The target was a peroxiredoxin from Pseudomonadota.

Target sequence: MPTKLVVLLANTDPDRPIEVGAPLFQAAVAASMDCEVDVVLTGAPGILMKKGVAEALVLKADSGKTAYDFIKMAKKAGARFLLCAATADLHGLGPDDLIPECDGLAAVTEYVADLMDDNCRVLTF

Starting minibinder sequence: SFAKKVTKAAKDYLKGVPDKKLAKKALKAMLKHFEGLSGDDEDDSEPNVDLAMSLLQAFVQFVQALQ

Predicted starting complex, target first:
Amino acid sequence: MPTKLVVLLANTDPDRPIEVGAPLFQAAVAASMDCEVDVVLTGAPGILMKKGVAEALVLKADSGKTAYDFIKMAKKAGARFLLCAATADLHGLGPDDLIPECDGLAAVTEYVADLMDDNCRVLTF
Amino acid sequence: SFAKKVTKAAKDYLKGVPDKKLAKKALKAMLKHFEGLSGDDEDDSEPNVDLAMSLLQAFVQFVQALQ
Repeated sequence: MPTKLVVLLANTDPDRPIEVGAPLFQAAVAASMDCEVDVVLTGAPGILMKKGVAEALVLKADSGKTAYDFIKMAKKAGARFLLCAATADLHGLGPDDLIPECDGLAAVTEYVADLMDDNCRVLTF
Repeated sequence: SFAKKVTKAAKDYLKGVPDKKLAKKALKAMLKHFEGLSGDDEDDSEPNVDLAMSLLQAFVQFVQALQ
């Protein structure tokens, strides 16, 4: 069984918030199975790491469940949240703009090493 | 209820997974988080159905990646 999962959010549309919930649910499940889990955010979904964005994205009508609820669920289960540095720059995000669940910036060299590791799986959304 | 149907579908899928220890561990983890999100399971509205099916699909994709 692989010991690490990378969940890459690159093509997820933050304006379709139900698409955000599913990969974060998967991250939470994997973390609860003692996998090391990195959620890597790049492109449009990188905005989810900005304060105020995920908490405003309601996934289930009338339930109050938001994208931020899924972020908190995955973080509590043990997932790390890593933001692509180029994406942070593109959105003008400094450290004070990021939610506390953001664990820092993604290292491209670590991501490439994970892609080449037989003990790591990468899923892209 | 729809939540019961999703749970049964996940269990049925896992019967075909050769690694039974993996399947049992994955099911337990999935149910833990699904129950925390599903709320009242008599609500068959379209947004609840969409969320539940998306979560099931994500679970299946994850288990496939581990095989």

All structures and outcomes described here are computed predictions, not experimental measurements.

## Trial 1: Leu55→Ser

Leu55, in binder helix 3, lay against target Ala22 and Phe25. Leu55→Ser yielded a binder predicted to grip far less firmly than the starting sequence, which remained the working design. No reliable bound arrangement emerged, probably because a small polar side chain could not cover this nonpolar patch.

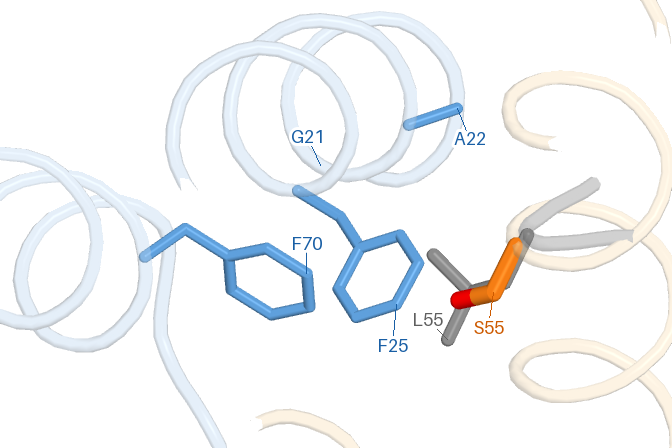
Leu55→Ser with target Gly21, Ala22, Phe25 and Phe70 (old side chain gray, new orange, target residues blue). Here and below, any dashes link polar atoms that lie close in one sampled model; the text follows the consensus of the predictions, so the two can differ.

## Trial 2: Leu66→Gln

Near the end of helix 3, binder Leu66 touched target Pro2. The Leu66→Gln variant performed far worse in prediction than the working design. It could not be placed on the target with confidence, suggesting that this contact needed a hydrophobic side chain.

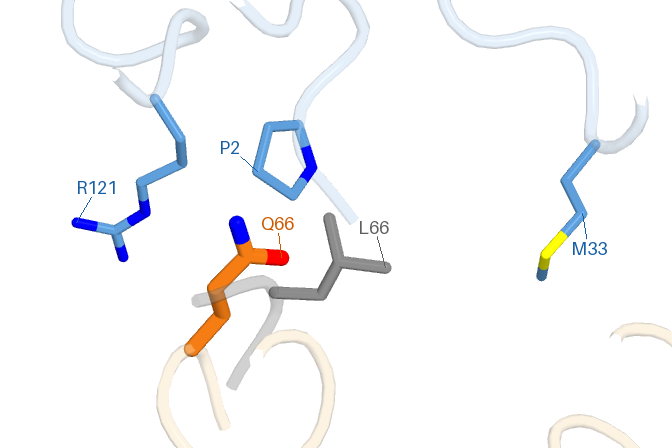
Leu66→Gln with target Pro2, Met33 and Arg121.

## Trial 3: Leu66→Glu

The same leucine, beside target Pro2, was next made acidic. With Leu66→Glu, the binder's predicted hold loosened greatly, and its placement was again uncertain. Since neutral glutamine had also failed, lost nonpolar contact seemed a likelier cause than charge alone.

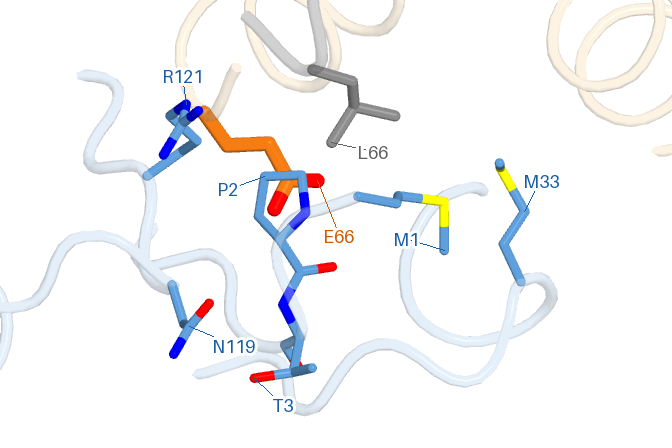
Leu66→Glu, overlaid on the working design's pose, with target Met1, Pro2, Met33 and Arg121.

## Trial 4: Leu51→Tyr

Binder Leu51, in helix 3, contacted target Ile18, Lys60 and Phe70. Carrying Leu51→Tyr, the modelled complex appeared about as stable as that of the working design, so leucine stayed. Tyrosine kept Lys60 and Phe70 but lost Ile18, a loss perhaps offset by new contacts from binder Ala58 and Phe59 to target Phe125 and Gln26, respectively.

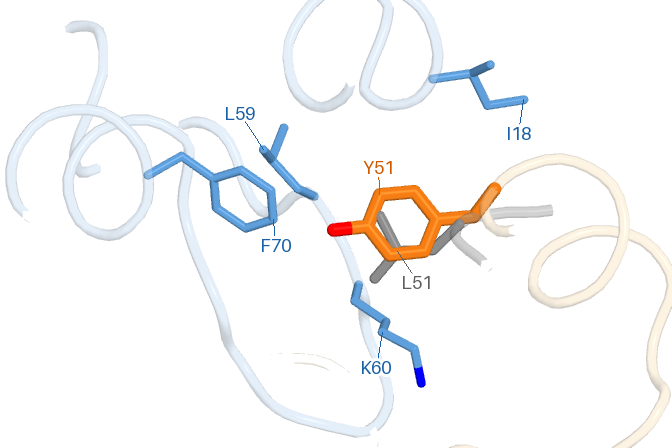
Leu51→Tyr with target Ile18, Leu59, Lys60 and Phe70.

## Trial 5: Asp50→Met

Asp50, in binder helix 3, only grazed target Ile18. Asp50→Met was predicted to be strongly stabilizing for binding and entered the working design. Methionine settled against Ile18, plausibly a better partner for that hydrocarbon side chain than a carboxylate. Elsewhere, binder Asn48 gained hydrogen bonds to target Asp62 and the Ala61 backbone, while binder Ala65 lost contact with target Leu123.

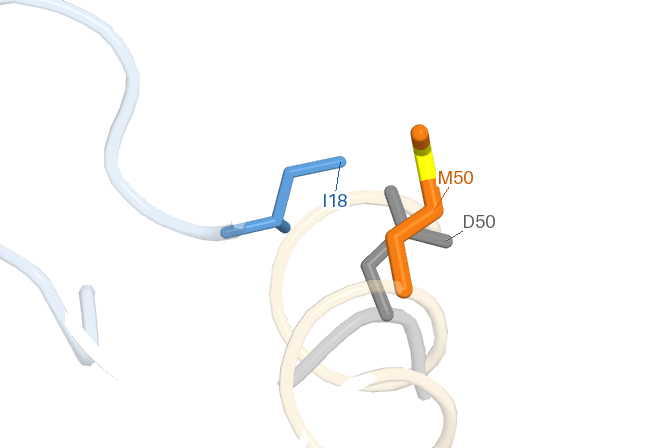
Asp50→Met with target Ile18.

## Trial 6: Leu37→Pro

In helix 2, binder Leu37 sat among target Phe25, Lys60, Phe70 and Met73. Leu37→Pro gave a binder expected to grip less firmly than the working design. Proline merely brushed target Lys60 and Ser63. It probably left the hydrophobic cluster uncovered and may also have distorted the helix.

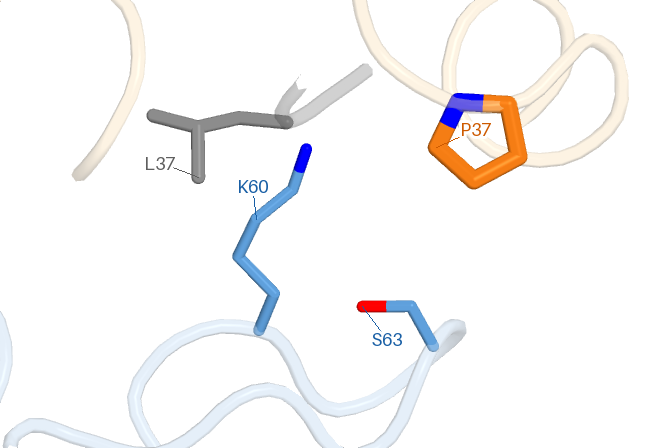
Leu37→Pro with target Lys60 and Ser63, the earlier binder overlaid on the new pose.

## Trial 7: Gly36→Glu

Binder Gly36, in helix 2, made marginal contact with target Lys65. The Gly36→Glu variant was predicted to perform on par with the working design and was not retained. Glutamate reached target Met73 and the backbone of binder Leu37 hydrogen-bonded to target Ser63, but binder Asn48 lost its bond to target Asp62. These changes may have balanced out.

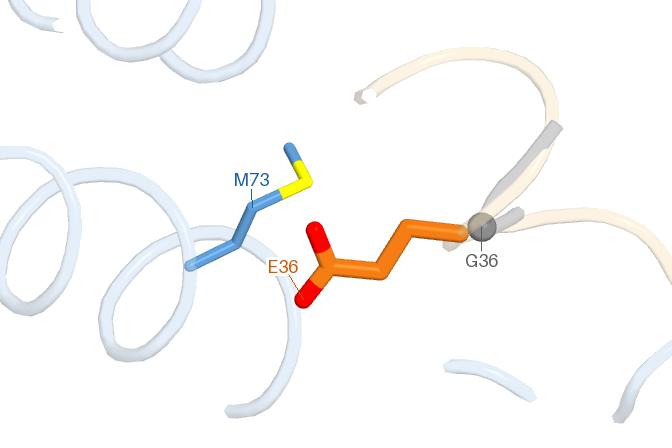
Gly36→Glu with target Met73.

## Trial 8: Ala26→Glu

Ala26, in binder helix 2, rested against target Met33. With Ala26→Glu, the computed hold on the target loosened sharply. No dependable pose was found, likely because a long, charged side chain did not fit a close nonpolar contact.

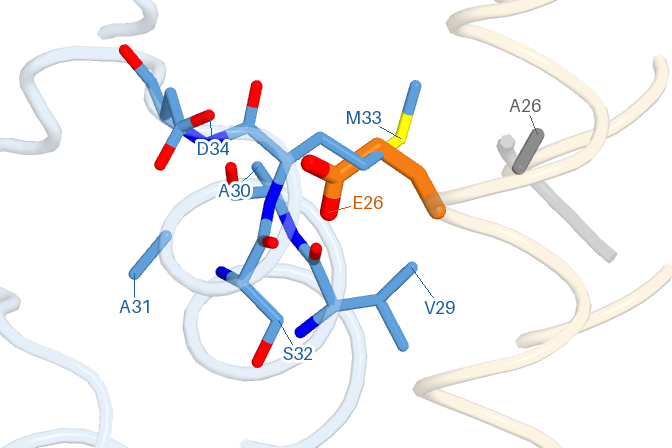
Ala26→Glu, overlaid on the working design's pose, with target Val29, Ala30, Met33 and Asp34.

## Trial 9: Leu51→Asp

In the working design, Leu51 now touched target Ile18 and Lys60. Carrying Leu51→Asp, the modelled complex appeared far less stable and had no well-defined arrangement. Given that tyrosine had been tolerated, the position seemed to need nonpolar bulk more than a charge complementary to Lys60.

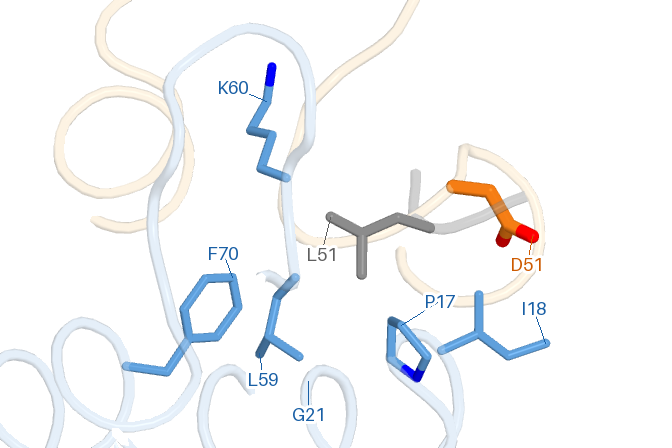
Leu51→Asp, overlaid on the working design's pose, with target Ile18, Leu59, Lys60 and Phe70.

## Trial 10: Leu55→Phe

Binder Leu55 still met target Ala22 and Phe25. Leu55→Phe was predicted to be destabilizing relative to the working design. The ring added contacts with target Gly21 and Phe70, but binder Asn48 parted from target Ala61 and Asp62. The extra bulk may have shifted helix 3; together with the serine result, this suggested a leucine-sized site.

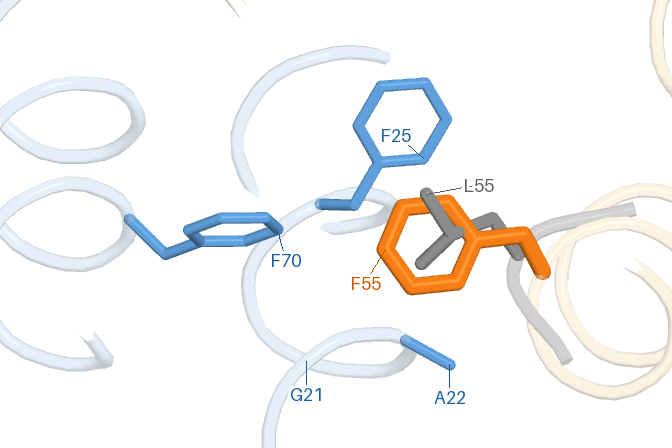
Leu55→Phe with target Gly21, Ala22, Phe25 and Phe70.

## Trial 11: Leu37→Tyr

Binder Leu37 bridged target Phe25, Lys60, Phe70 and Met73. In prediction, the Leu37→Tyr variant fared far worse than the working design. Of those partners, tyrosine retained only Phe70. Like proline, it apparently could not reproduce leucine's fit in the cluster.

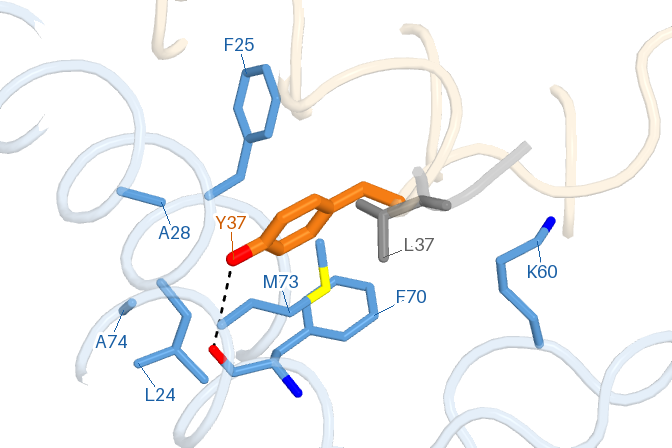
Leu37→Tyr with target Phe25, Lys60, Phe70 and Met73.

## Trial 12: Asp41→Leu

Asp41, in a binder loop, lay just within reach of target Asp62. With Asp41→Leu, the predicted hold became much looser than the working design's. Leucine found no consistent partner, and binder Asn48 lost its hydrogen bonds, although binder Asp40 gained a salt bridge to target Lys65. The contacts did not clearly explain so large a decline.

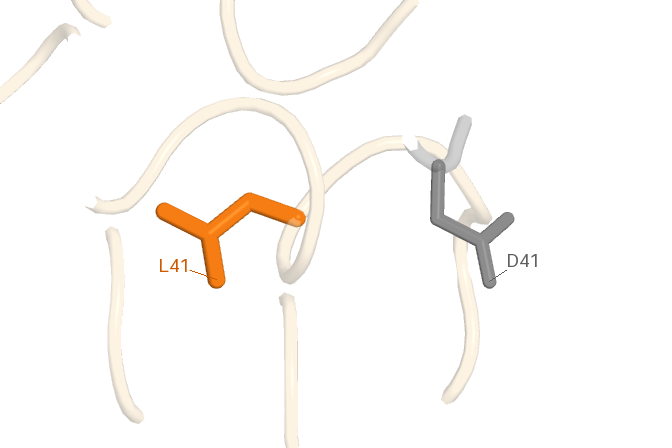
Asp41→Leu, the earlier binder overlaid on the new pose, with no target residue near enough to draw.

## Trial 13: His33→Tyr

His33, in binder helix 2, nestled among target Phe25, Ala28, Val29 and Met73, hydrogen-bonding to Ser32 and the Ala28 backbone. Carrying His33→Tyr, the computed complex appeared less stable than that of the working design. Tyrosine preserved the packing but neither hydrogen bond, suggesting that histidine's ring nitrogens mattered. Binder Leu37 also lost contact with target Met73.

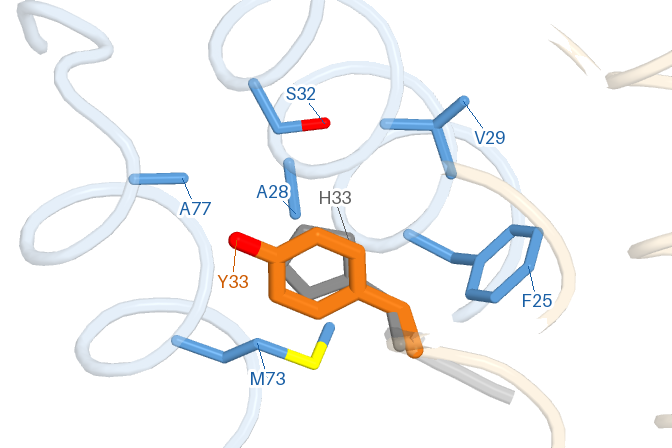
His33→Tyr with target Phe25, Ala28, Val29, Ser32 and Met73.

## Trial 14: Ser38→Phe

Binder Ser38, in helix 2, scarcely reached target Lys60. Ser38→Phe was predicted to stabilize binding and joined Asp50→Met in the working design. The ring lay against Lys60, which also gained a salt bridge with binder Asp41 and a hydrogen bond with binder Asn48, the latter leaving target Ala61 and Asp62. Phenylalanine may have steadied the lysine's hydrocarbon stem, positioning its charged tip for these partners.

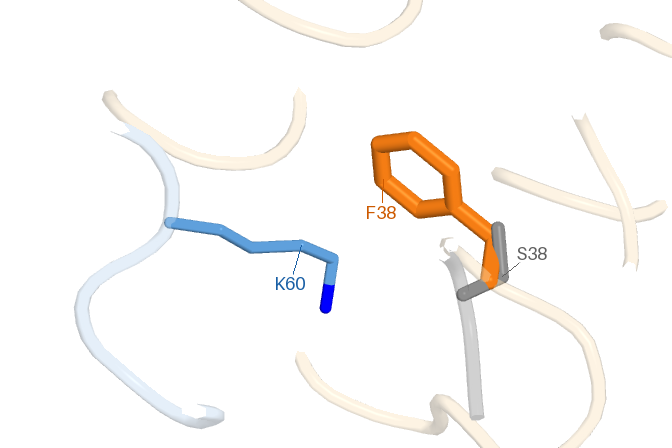
Ser38→Phe with target Lys60.

## Trial 15: Phe62→Leu

Phe62, in binder helix 3, contacted target Leu5, Gln26, Ala30, Met33 and Leu123. Phe62→Leu yielded a binder predicted to grip more firmly than the working design, and the edit was kept. Leucine covered a smaller patch, target Gln26, Val29 and Ala30, while binder Gln61 and the backbone of binder Ala58 gained hydrogen bonds to Gln26. The smaller side chain may have let helix 3 seat better, despite losses elsewhere, including the contact of binder Leu55 with target Ala22.

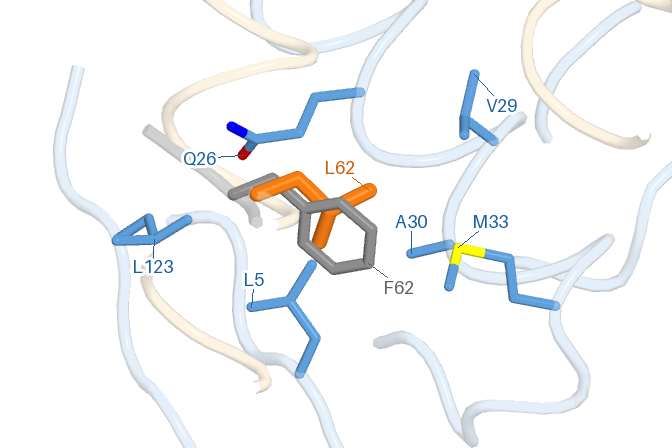
Phe62→Leu with target Leu5, Gln26, Val29, Ala30, Met33 and Leu123.

## Trial 16: Asn48→Thr

Binder Asn48, in helix 3, hydrogen-bonded to target Lys60. The Asn48→Thr variant performed comparably to the working design in prediction and was not adopted. Threonine made no persistent target contact, while binder Leu55 regained target Ala22. The hydrogen bond was presumably either minor or compensated for.

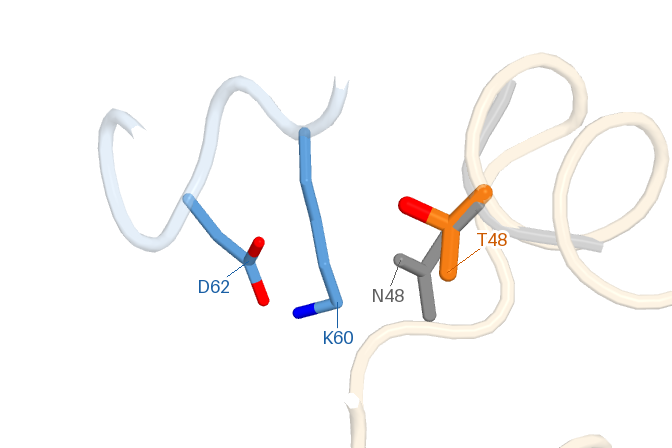
Asn48→Thr with target Lys60 and Asp62.

## Trial 17: Ala65→Val

Ala65, in binder helix 3, touched target Arg121 and Leu123, and its backbone hydrogen-bonded to Arg121. With Ala65→Val, the predicted hold was essentially unchanged, so alanine stayed. Valine kept both packing partners without the hydrogen bond, and binder Leu55 regained target Ala22. The site seemed to accept a slightly larger side chain without benefit.

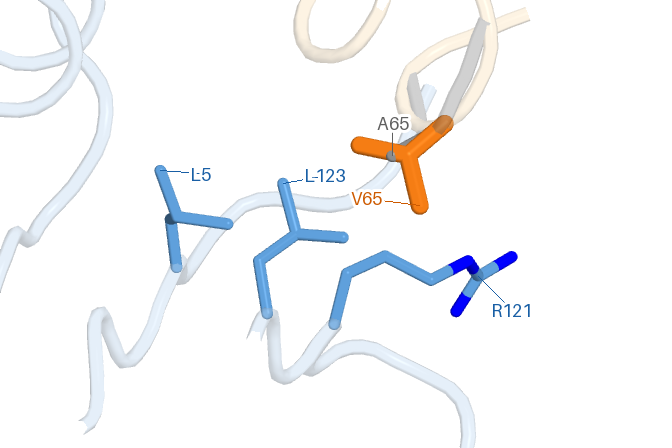
Ala65→Val with target Leu5, Arg121 and Leu123.

## The final design and the target's preferences

The best design of the series carried Ser38→Phe/Asp50→Met/Phe62→Leu and was predicted to bind far better than the start, with a confidently modelled interface.

Final sequence: SFAKKVTKAAKDYLKGVPDKKLAKKALKAMLKHFEGLFGDDEDDSEPNVMLAMSLLQAFVQLVQALQ

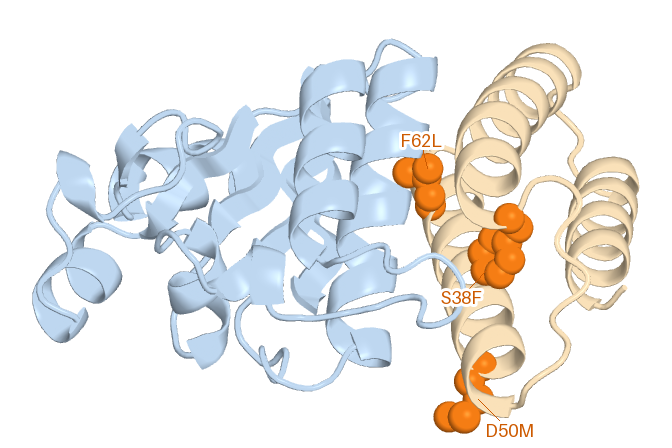
The final complex, with the target pale blue, the binder pale orange and side chains that differ from the start as orange spheres.

The predictions favored a largely nonpolar face on binder helices 2 and 3, covering target Ile18, Phe25, Val29, Met33, Phe70 and Met73. On the binder, they preferred leucine over the aromatics tried at 37, 55 and 62, along with leucine at 66, methionine at 50, leucine or tyrosine at 51, and a small alanine at 26. They also favored binder His33 for combining packing with hydrogen bonds, and binder Phe38 and Asp41 around target Lys60. Binder positions 36, 48 and 65 tolerated the substitutions tried.

The predictions disfavored polar or charged replacements at binder positions 26, 51, 55 and 66, proline or tyrosine at 37, tyrosine at 33, phenylalanine at 55 and leucine at 41. Overall, a side chain that matched the size and chemistry of its site appeared to matter more than one that touched additional target residues.